The binder covered a mostly hydrophobic surface of a VapC family toxin from a Dehalococcoidia bacterium, part of a type II toxin-antitoxin system. Strands presented aromatic rings there, helices added aliphatic side chains, and loops supplied the N-terminal segment and a glutamate.

Target sequence: MQPLKPWCVLDASTAVAWLSDVGDIGIWARRQLVARFPAAPDLVLYETSNALRSLALRDVVTWEQARAMQRELVGAQIATFPFPALATRTWELAPNLTTYDASYVALAELLEAPLITLDQRLARAPGVRCEIVAYAEGV

Starting 65-residue minibinder: MKIDTKKDIKEQLKELAEELKKEFPNLTESEVKSLLFREVAEQGLIGKDSIDAIIEIAAEVEKNK

Predicted structure:
């Protein structure tokens, strides 16, 4: 049997970098996802699609590029998890994290998998029980 | 193993967990949970019922070692 490919959880920041960033951040994000089986709350699809829309509105990418990236997001087969399965733990984290951030943390805890994020503040959040792999310059 | 959606999903996940333990007797609760989640994800069956079942089944693995 092949070694088990480990789970990871990605948030929208990592998804946007994976889809759109041609520099070091994008290289880092794609490297994280090659090695692992990706999961996220279903929220990731909405947040990432909205971020791609914002890139097009700001002329960072063309609308054609943004549409292609959105199709790639949907086709990536990220394993999405419904909010009701995460709700109790998400609420326990509410004193210190937004519901959006807490949902990613709750899923990473459920799967016993690292949360891959660009948000260094999540790495310092009190009370989380998962590994957080955050992008750092020079990685 | 292909999960038949016309049958009880929890019972089929229990059978899968037992097969995994027979083939790999040293699997931890965490590893059983990870493999079961991967199976339901690959078959498009992630949902509250399958998630709750996997959590319960994995916990039974730890109690029975």
């Amino acid at each position: 049997m092949q070694p088990l490919k480990p789970w990871c959880v990605l948030d929208a920041s990592t998804a946007v970098a994976w889809l759109s960033d041609v520099g070091d951040i994008g290289i880092w994000a794609r490297r994280q996802l090659v090695a692992r089986f990706p999961a996220a709350p279903d929220l990731v699809l909405y947040e990432t699609s909205n971020a791609l829309r914002s890139l097009a509105l700001r002329d960072v990418v063309t609308w054609e590029q943004a549409r292609a990236m959105q199709r790639e997001l949907v086709g990536a087969q990220i394993a999405t998890f419904p909010f009701p399965a995460l709700a109790t733990r998400t609420w326990e984290l509410a004193p210190n994290l937004t519901t959006y951030d807490a949902s990613y943390v709750a899923l990473a805890e459920l799967l016993e998998a690292p949360l891959i994020t660009l948000d260094q503040r999540l790495a310092r959040a009190p009370g989380v029980r998962c590994e957080i792999v955050a992008y750092a310059e020079g990685v | 193993m292909k999960i038949d959606t016309k049958k009880d999903i929890k019972e089929q996940l229990k059978e899968l967990a037992e097969e995994l333990k027979k083939e790999f007797p040293n699997l931890t609760e965490s590893e059983v949970k990870s493999l079961l989640f991967r199976e339901v994800a690959e078959q498009g069956l992630i949902g509250k019922d399958s998630i709750d079942a996997i959590i319960e089944i994995a916990a039974e693995v730890e109690k029975n070692k």

All structures and binding effects were computed rather than measured, and may be mistaken.

## Mutant 1: position 33

The mutation p.Lys33Val replaced a lysine in the binder's second helix that formed a salt bridge with target Glu112 and a hydrogen bond to the backbone of target Leu110. Predicted affinity fell sharply, and the binder could not be placed reliably. Short, uncharged valine could supply neither interaction, which probably explained the loss.

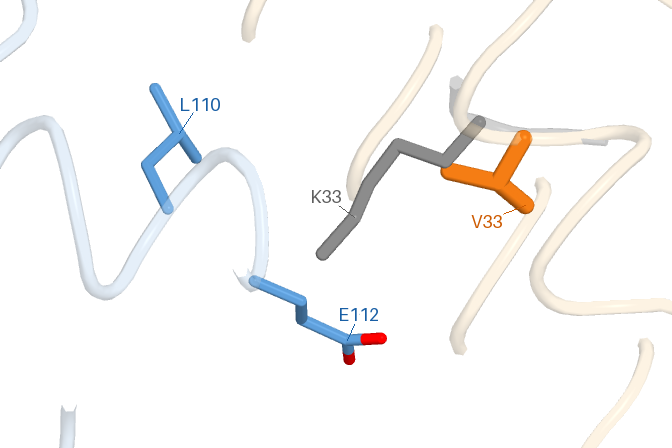
The site of p.Lys33Val, with the old side chain gray, the new one orange, and target Leu110 and Glu112 blue. These views use one predicted model apiece and draw its polar contacts as dashes; only those that persist from model to model count as bonds in the text.

## Mutant 2: position 40

In the same helix, p.Val40Ile enlarged a residue that had no lasting contact with the target. Predicted affinity increased, making this the best design so far. Isoleucine made no stable contact either, so the interface did not explain the gain.

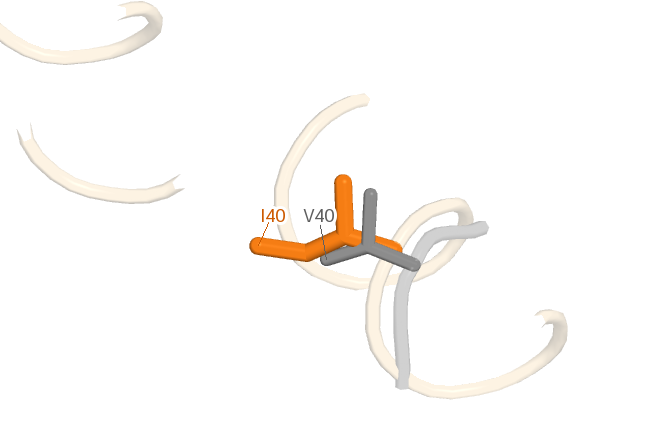
The site of p.Val40Ile, with no target residue near enough to draw.

## Mutant 3: positions 37, 38 and 47

Before p.Phe37Met/p.Arg38Gln/p.Gly47Ser, binder Phe37 lay against target Trp7, Phe81, Leu110 and Leu111. Binder Arg38 met Trp7 and the target's own Phe37, while Gly47, in a binder loop, grazed target Pro82. The mutant was predicted to bind more tightly, and all three mutations were carried forward.

Methionine retained target Trp7 and Leu111, and serine still only brushed the proline. Glutamine kept the aromatic contacts and added a hydrogen bond to the backbone of target Lys5. That bond may have helped, although no mutation was tested alone.

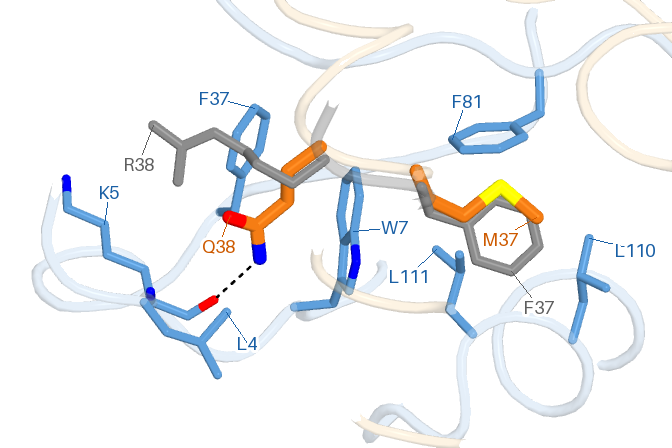
The mutations p.Phe37Met/p.Arg38Gln among target Lys5, Trp7, Phe37 and Leu111.

## Mutant 4: positions 42, 46 and 48

The combination p.Glu42Asp/p.Ile46Gly/p.Lys48Ile changed a glutamate touching target Phe37, a loop isoleucine against target Ala79 and Phe81, and a third-helix lysine on target Pro84. The predicted effect was strongly negative, with no dependable model of the complex. Glycine removed a hydrophobic side chain and may have loosened the loop, but the other mutations could also have contributed.

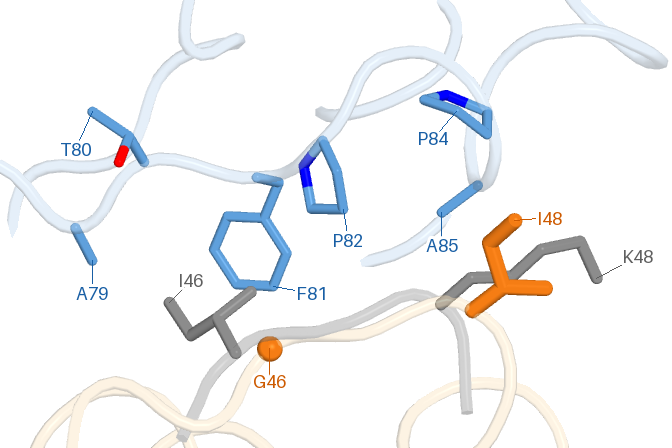
The mutations p.Ile46Gly/p.Lys48Ile near target Ala79, Phe81 and Pro84.

## Mutant 5: position 37

With p.Met37Arg, arginine replaced the methionine resting on target Trp7 and Leu111. Predicted affinity decreased steeply, and the binding geometry became uncertain. This hydrophobic site had accommodated phenylalanine and methionine, so burying a charge there was probably costly.

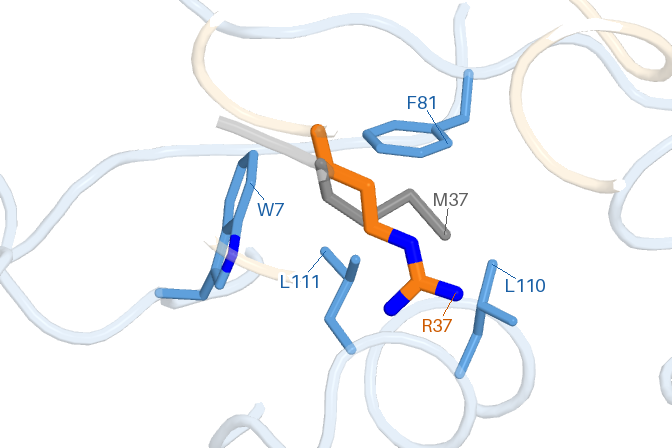
The mutation p.Met37Arg beside target Trp7, Phe81, Leu110 and Leu111.

## Mutant 6: position 33

The mutation p.Lys33Met exchanged the lysine bonded to target Glu112 and the Leu110 backbone for a side chain of similar length. This mutant was predicted to bind far more weakly and had no trustworthy placement. Length alone apparently could not substitute for the charged amino group.

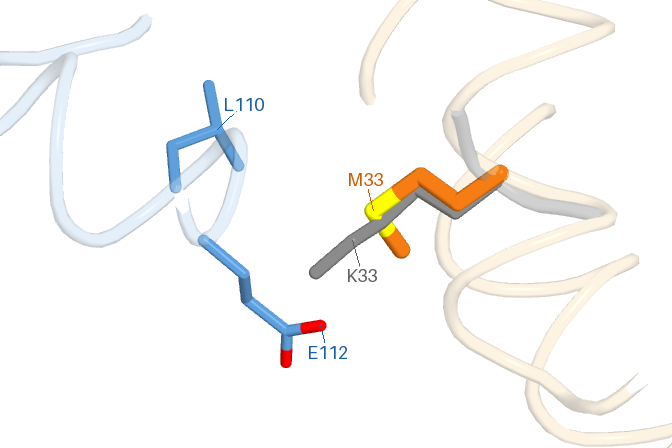
The p.Lys33Met mutant laid onto the earlier design's pose, with target Leu110 and Glu112.

## Mutant 7: positions 41 and 42

Both second-helix residues changed by p.Ala41Leu/p.Glu42Asp had touched target Phe37. Predicted affinity fell by a wide margin. Leucine met target Trp7 and Ala79 instead, and aspartate found no consistent partner. Binder Met37 also lost target Leu111, and binder Ile46 lost target Ala79. The bulkier leucine may have displaced its neighbours, though its effect was not separated from that of aspartate.

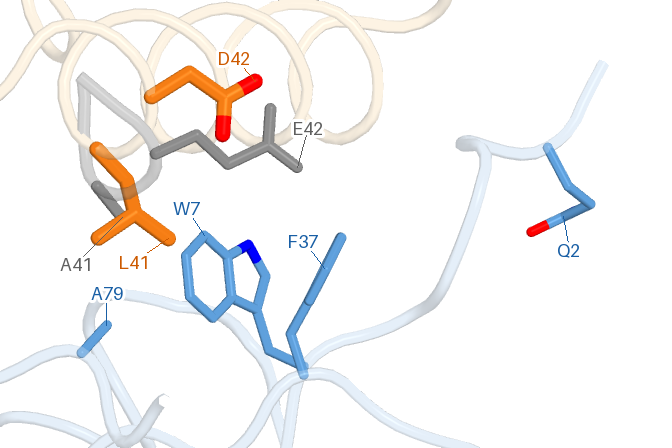
The mutations p.Ala41Leu/p.Glu42Asp with target Trp7, Phe37 and Ala79.

## Mutant 8: positions 34, 38, 41 and 48

In p.Ser34His/p.Gln38Trp/p.Ala41Pro/p.Lys48Met, the outgoing serine and glutamine had hydrogen-bonded to target Trp7 and the Lys5 backbone, respectively. The alanine had touched target Phe37, and the lysine target Pro84. There was a large decrease in predicted affinity, and no reliable complex emerged. Proline, lacking a backbone amide hydrogen, may have distorted the second helix, and the larger rings may have disrupted hydrogen bonding.

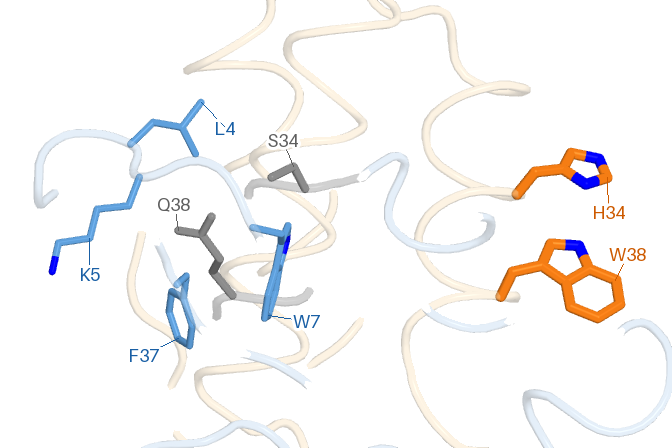
The mutations p.Ser34His/p.Gln38Trp overlaid on the earlier pose, near target Lys5, Trp7 and Phe37.

## Mutant 9: positions 24, 33, 41 and 42

The set p.Phe24Tyr/p.Lys33Leu/p.Ala41Lys/p.Glu42Gly altered a loop contact with target Met1, the salt bridge to target Glu112, and the neighbours resting on target Phe37. The predicted effect was heavily negative, leaving the binder's position unresolved. Losing binder Lys33 could have sufficed, judging from its single mutants, so little could be learned about the other changes.

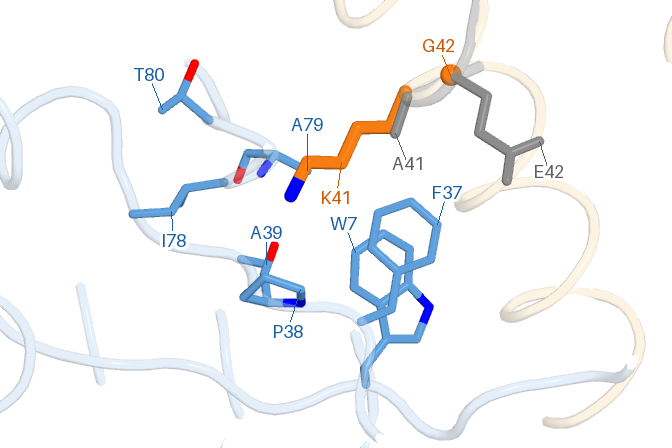
The mutations p.Ala41Lys/p.Glu42Gly superimposed on the earlier pose, with target Trp7, Phe37 and Ala79.

## Mutant 10: positions 20, 37 and 48

Next, p.Leu20Val/p.Met37Gln/p.Lys48Arg replaced a first-helix leucine touching target Met1, the methionine on target Trp7 and Leu111, and the lysine on target Pro84. Predicted affinity decreased greatly, and new contacts could not be assigned with confidence. Polar glutamine plausibly suited the methionine's hydrophobic site poorly, although it was not tested separately.

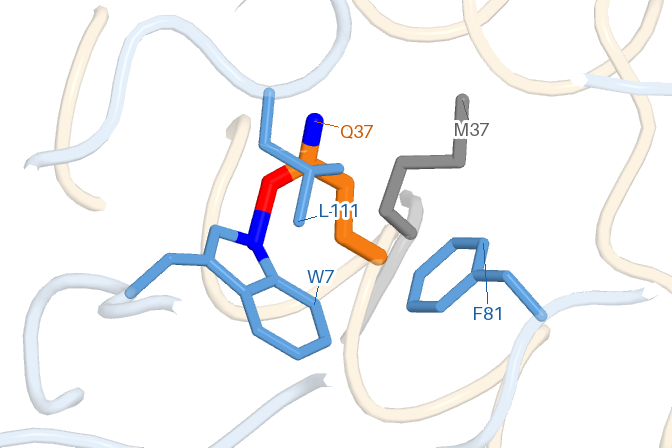
The mutation p.Met37Gln beside target Trp7, Phe81 and Leu111.

## Mutant 11: position 34

The serine replaced in p.Ser34Glu had hydrogen-bonded to target Trp7 through both its backbone and its side chain. The design was predicted to bind much more weakly. Glutamate still leaned on the tryptophan, but the hydrogen bonds were gone, suggesting that this close approach depended on a small polar residue.

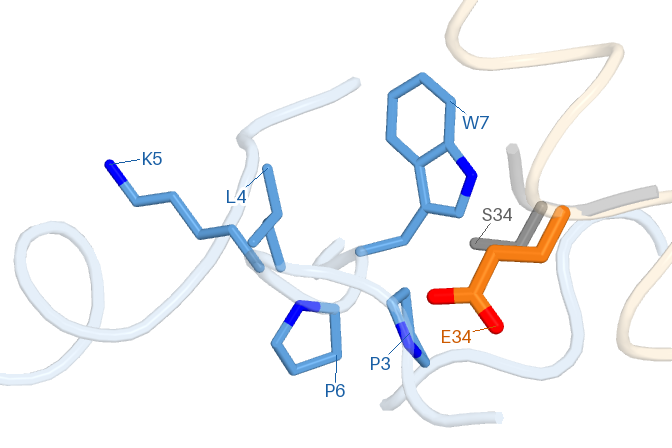
The mutation p.Ser34Glu alongside target residues Pro3 to Trp7.

## Mutant 12: positions 20, 24 and 30

Before p.Leu20Met/p.Phe24Thr/p.Ser30Asp, the leucine and phenylalanine touched target Met1, and the serine hydrogen-bonded to target Glu112. Predicted affinity fell. Threonine kept its contact, whereas the new methionine had no stable partner. Aspartate lay against target Glu112, so repulsion in place of a hydrogen bond was a likely contributor.

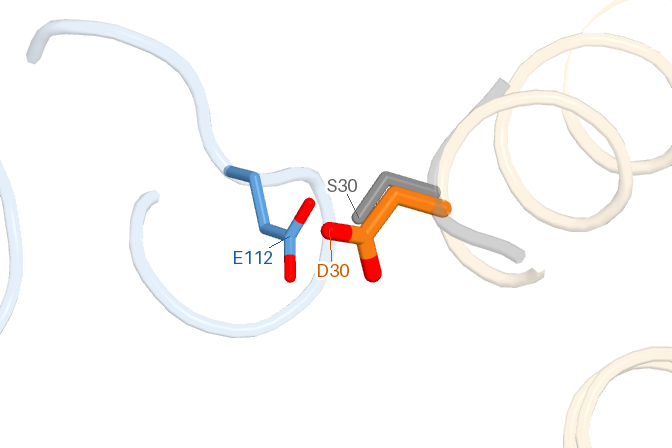
The mutation p.Ser30Asp next to target Glu112.

## Mutant 13: positions 37, 38, 46 and 55

Aromatic rings entered through p.Met37Trp/p.Gln38Tyr/p.Ile46Phe/p.Ile55Tyr. The methionine and glutamine had together covered target Lys5, Trp7, Phe37 and Leu111, and the isoleucines target Ala79, Phe81 and Leu110. The predicted effect was large and negative, with no convincing bound arrangement. The combined bulk probably crowded the interface, despite its hydrophobic character.

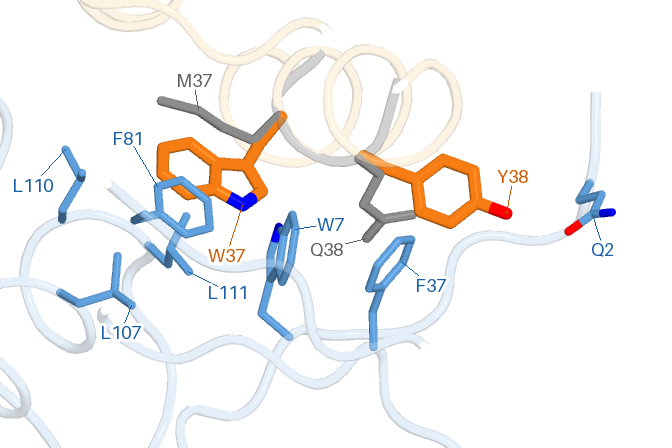
The mutations p.Met37Trp/p.Gln38Tyr laid onto the earlier pose, among target Trp7, Phe37, Phe81 and Leu111.

## Mutant 14: position 33

With p.Lys33His, an imidazole ring replaced the lysine side chain that reached target Glu112 and the Leu110 backbone. Predicted affinity fell steeply. Histidine only skimmed target Leu110 and Leu111, and a new contact between binder Ile51 and target Leu110 did not compensate. Histidine was presumably too short and too seldom charged to reproduce the lysine's bonds.

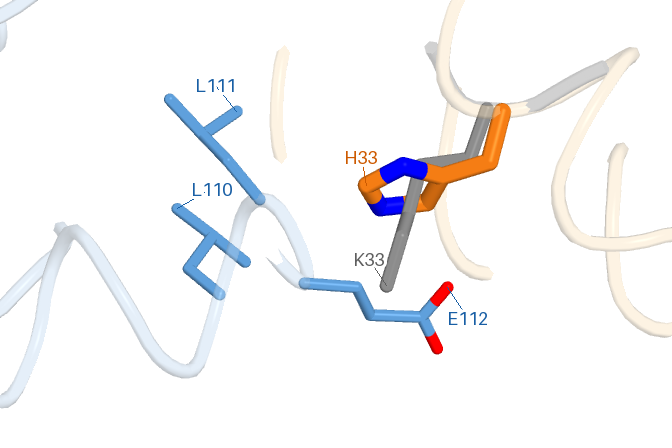
The mutation p.Lys33His near target Leu110, Leu111 and Glu112.

## Mutant 15: positions 37, 42 and 48

The mutations p.Met37Leu/p.Glu42Asp/p.Lys48Glu affected the methionine on target Trp7 and Leu111, the glutamate on target Phe37, and the lysine on target Pro84. A large fall in predicted affinity followed. Leucine retained only the tryptophan, aspartate hardly reached the phenylalanine, and the new glutamate stayed on the proline. Binder Ile51 also lost target Ala85. Thinner packing may have been responsible, though the charge reversal could also have mattered.

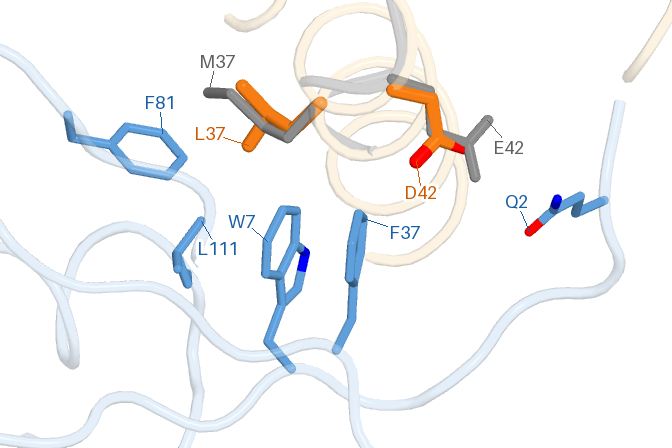
The mutations p.Met37Leu/p.Glu42Asp with target Trp7, Phe37 and Leu111.

## Mutant 16: positions 35 and 38

In p.Leu35Lys/p.Gln38Met, the old leucine had touched target Leu4, and the glutamine had bonded to the target's Lys5 backbone while resting on its Trp7 and Phe37. Predicted affinity was essentially unchanged, and neither mutation was kept. The new lysine still met target Leu4, and methionine lay along target Lys5, Pro6, Trp7 and Phe37. Broader packing may have offset both the missing hydrogen bond and binder Ile46's lost contact with target Ala79.

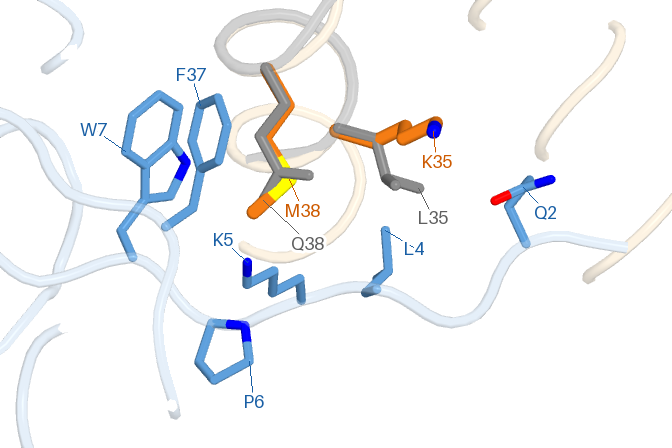
The mutations p.Leu35Lys/p.Gln38Met along target Leu4, Lys5, Pro6, Trp7 and Phe37.

## Mutant 17: positions 51 and 55

In the third helix, p.Ile51Val/p.Ile55Val shortened one side chain on target Phe81, Pro82 and Ala85, and another on target Leu110. Predicted affinity rose, and this became the best design so far. Binder Val51 met target Phe81, Ala85 and Leu110, while binder Val55 only grazed that leucine. Binder Met37 gained target Leu110, and binder Lys48 gained target Ala85, suggesting that smaller side chains let the helices settle closer.

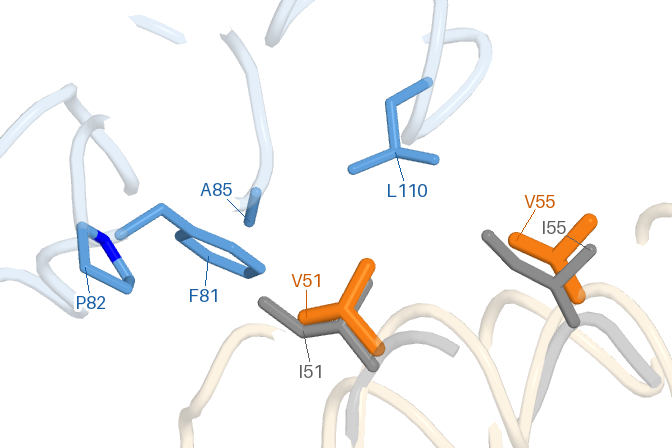
The mutations p.Ile51Val/p.Ile55Val facing target Phe81, Pro82, Ala85 and Leu110.

## Mutant 18: positions 33 and 38

The pair p.Lys33Tyr/p.Gln38Trp replaced the lysine bonded to target Leu110 and Glu112 and the glutamine on target Lys5, Trp7 and Phe37. The resulting design was predicted to bind far more weakly, and its orientation was uncertain. Loss of the lysine's bonds was again the simplest explanation, leaving the tryptophan's effect unknown.

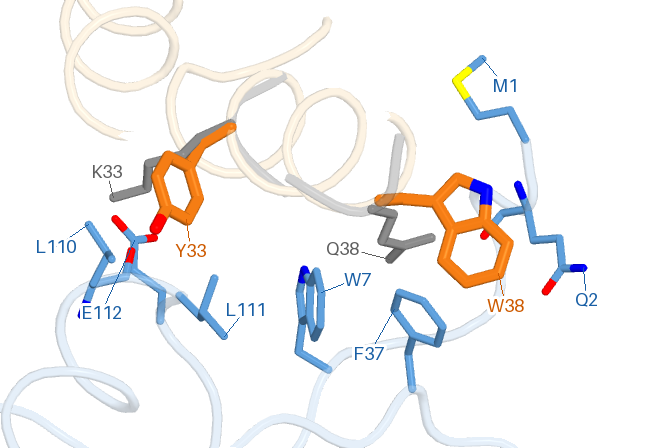
The mutations p.Lys33Tyr/p.Gln38Trp overlaid on the earlier pose, with target Trp7, Phe37, Leu110 and Glu112.

## Mutant 19: positions 5, 21, 42 and 45

Of the residues changed by p.Thr5Pro/p.Lys21Leu/p.Glu42Leu/p.Leu45Val, the glutamate brushed target Phe37 and the rest had no persistent target contact. The predicted effect was positive, and all four mutations were kept. Binder Leu42 packed against target Phe37, while the others remained without regular partners. A nonpolar side chain probably suited the ring better, although effects within the binder could not be excluded.

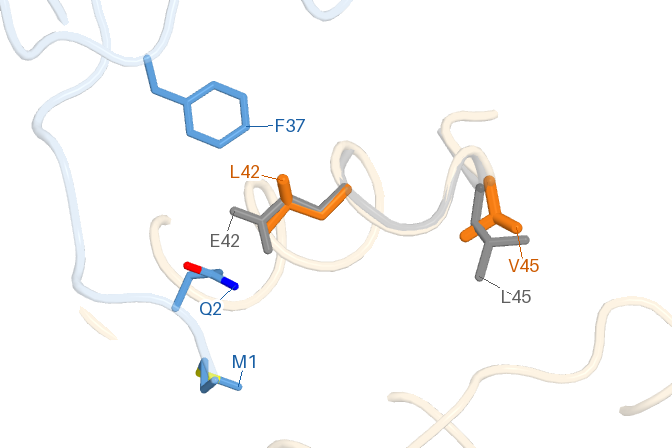
The mutations p.Glu42Leu/p.Leu45Val, shown with target Met1, Gln2 and Phe37.

## The resulting design

Mutant 19 was the best overall, with a confidently modelled interface and a predicted affinity far above that of the starting design.

Final sequence: MKIDPKKDIKEQLKELAEELLKEFPNLTESEVKSLLMQEIALQGVISKDSVDAIVEIAAEVEKNK

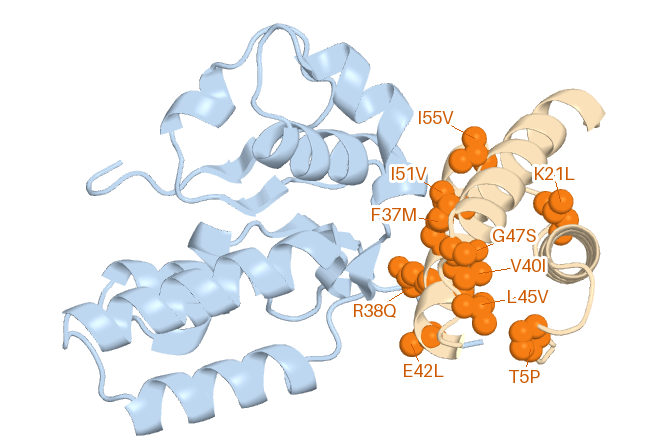
The final complex, with the target pale blue, the binder pale orange, and side chains differing from the start as orange spheres.

The predictions favored a binder whose second helix combined precise polar bonds with hydrophobic packing. The clearest preferences were for binder Lys33, reaching target Glu112 and the Leu110 backbone, and small binder Ser34, hydrogen-bonded to target Trp7. Flexible, nonpolar binder Met37 suited target Trp7, Leu110 and Leu111.

Evidence from combined mutations was less certain. It favored binder Ser30 beside target Glu112, glutamine or methionine at binder position 38, and small Ala41 with nonpolar Leu42 on the binder face meeting target Phe37. Modestly sized binder Ile46 and Val51 covered the patch around target Phe81, with valine also at binder position 55.

On the binder, the predictions argued against replacing Lys33, or placing glutamate at 34 or arginine at 37. More tentatively, they disfavored an acid at 30, bulk or proline at 41, aspartate at 42, glycine at 46, and adding several large rings at once.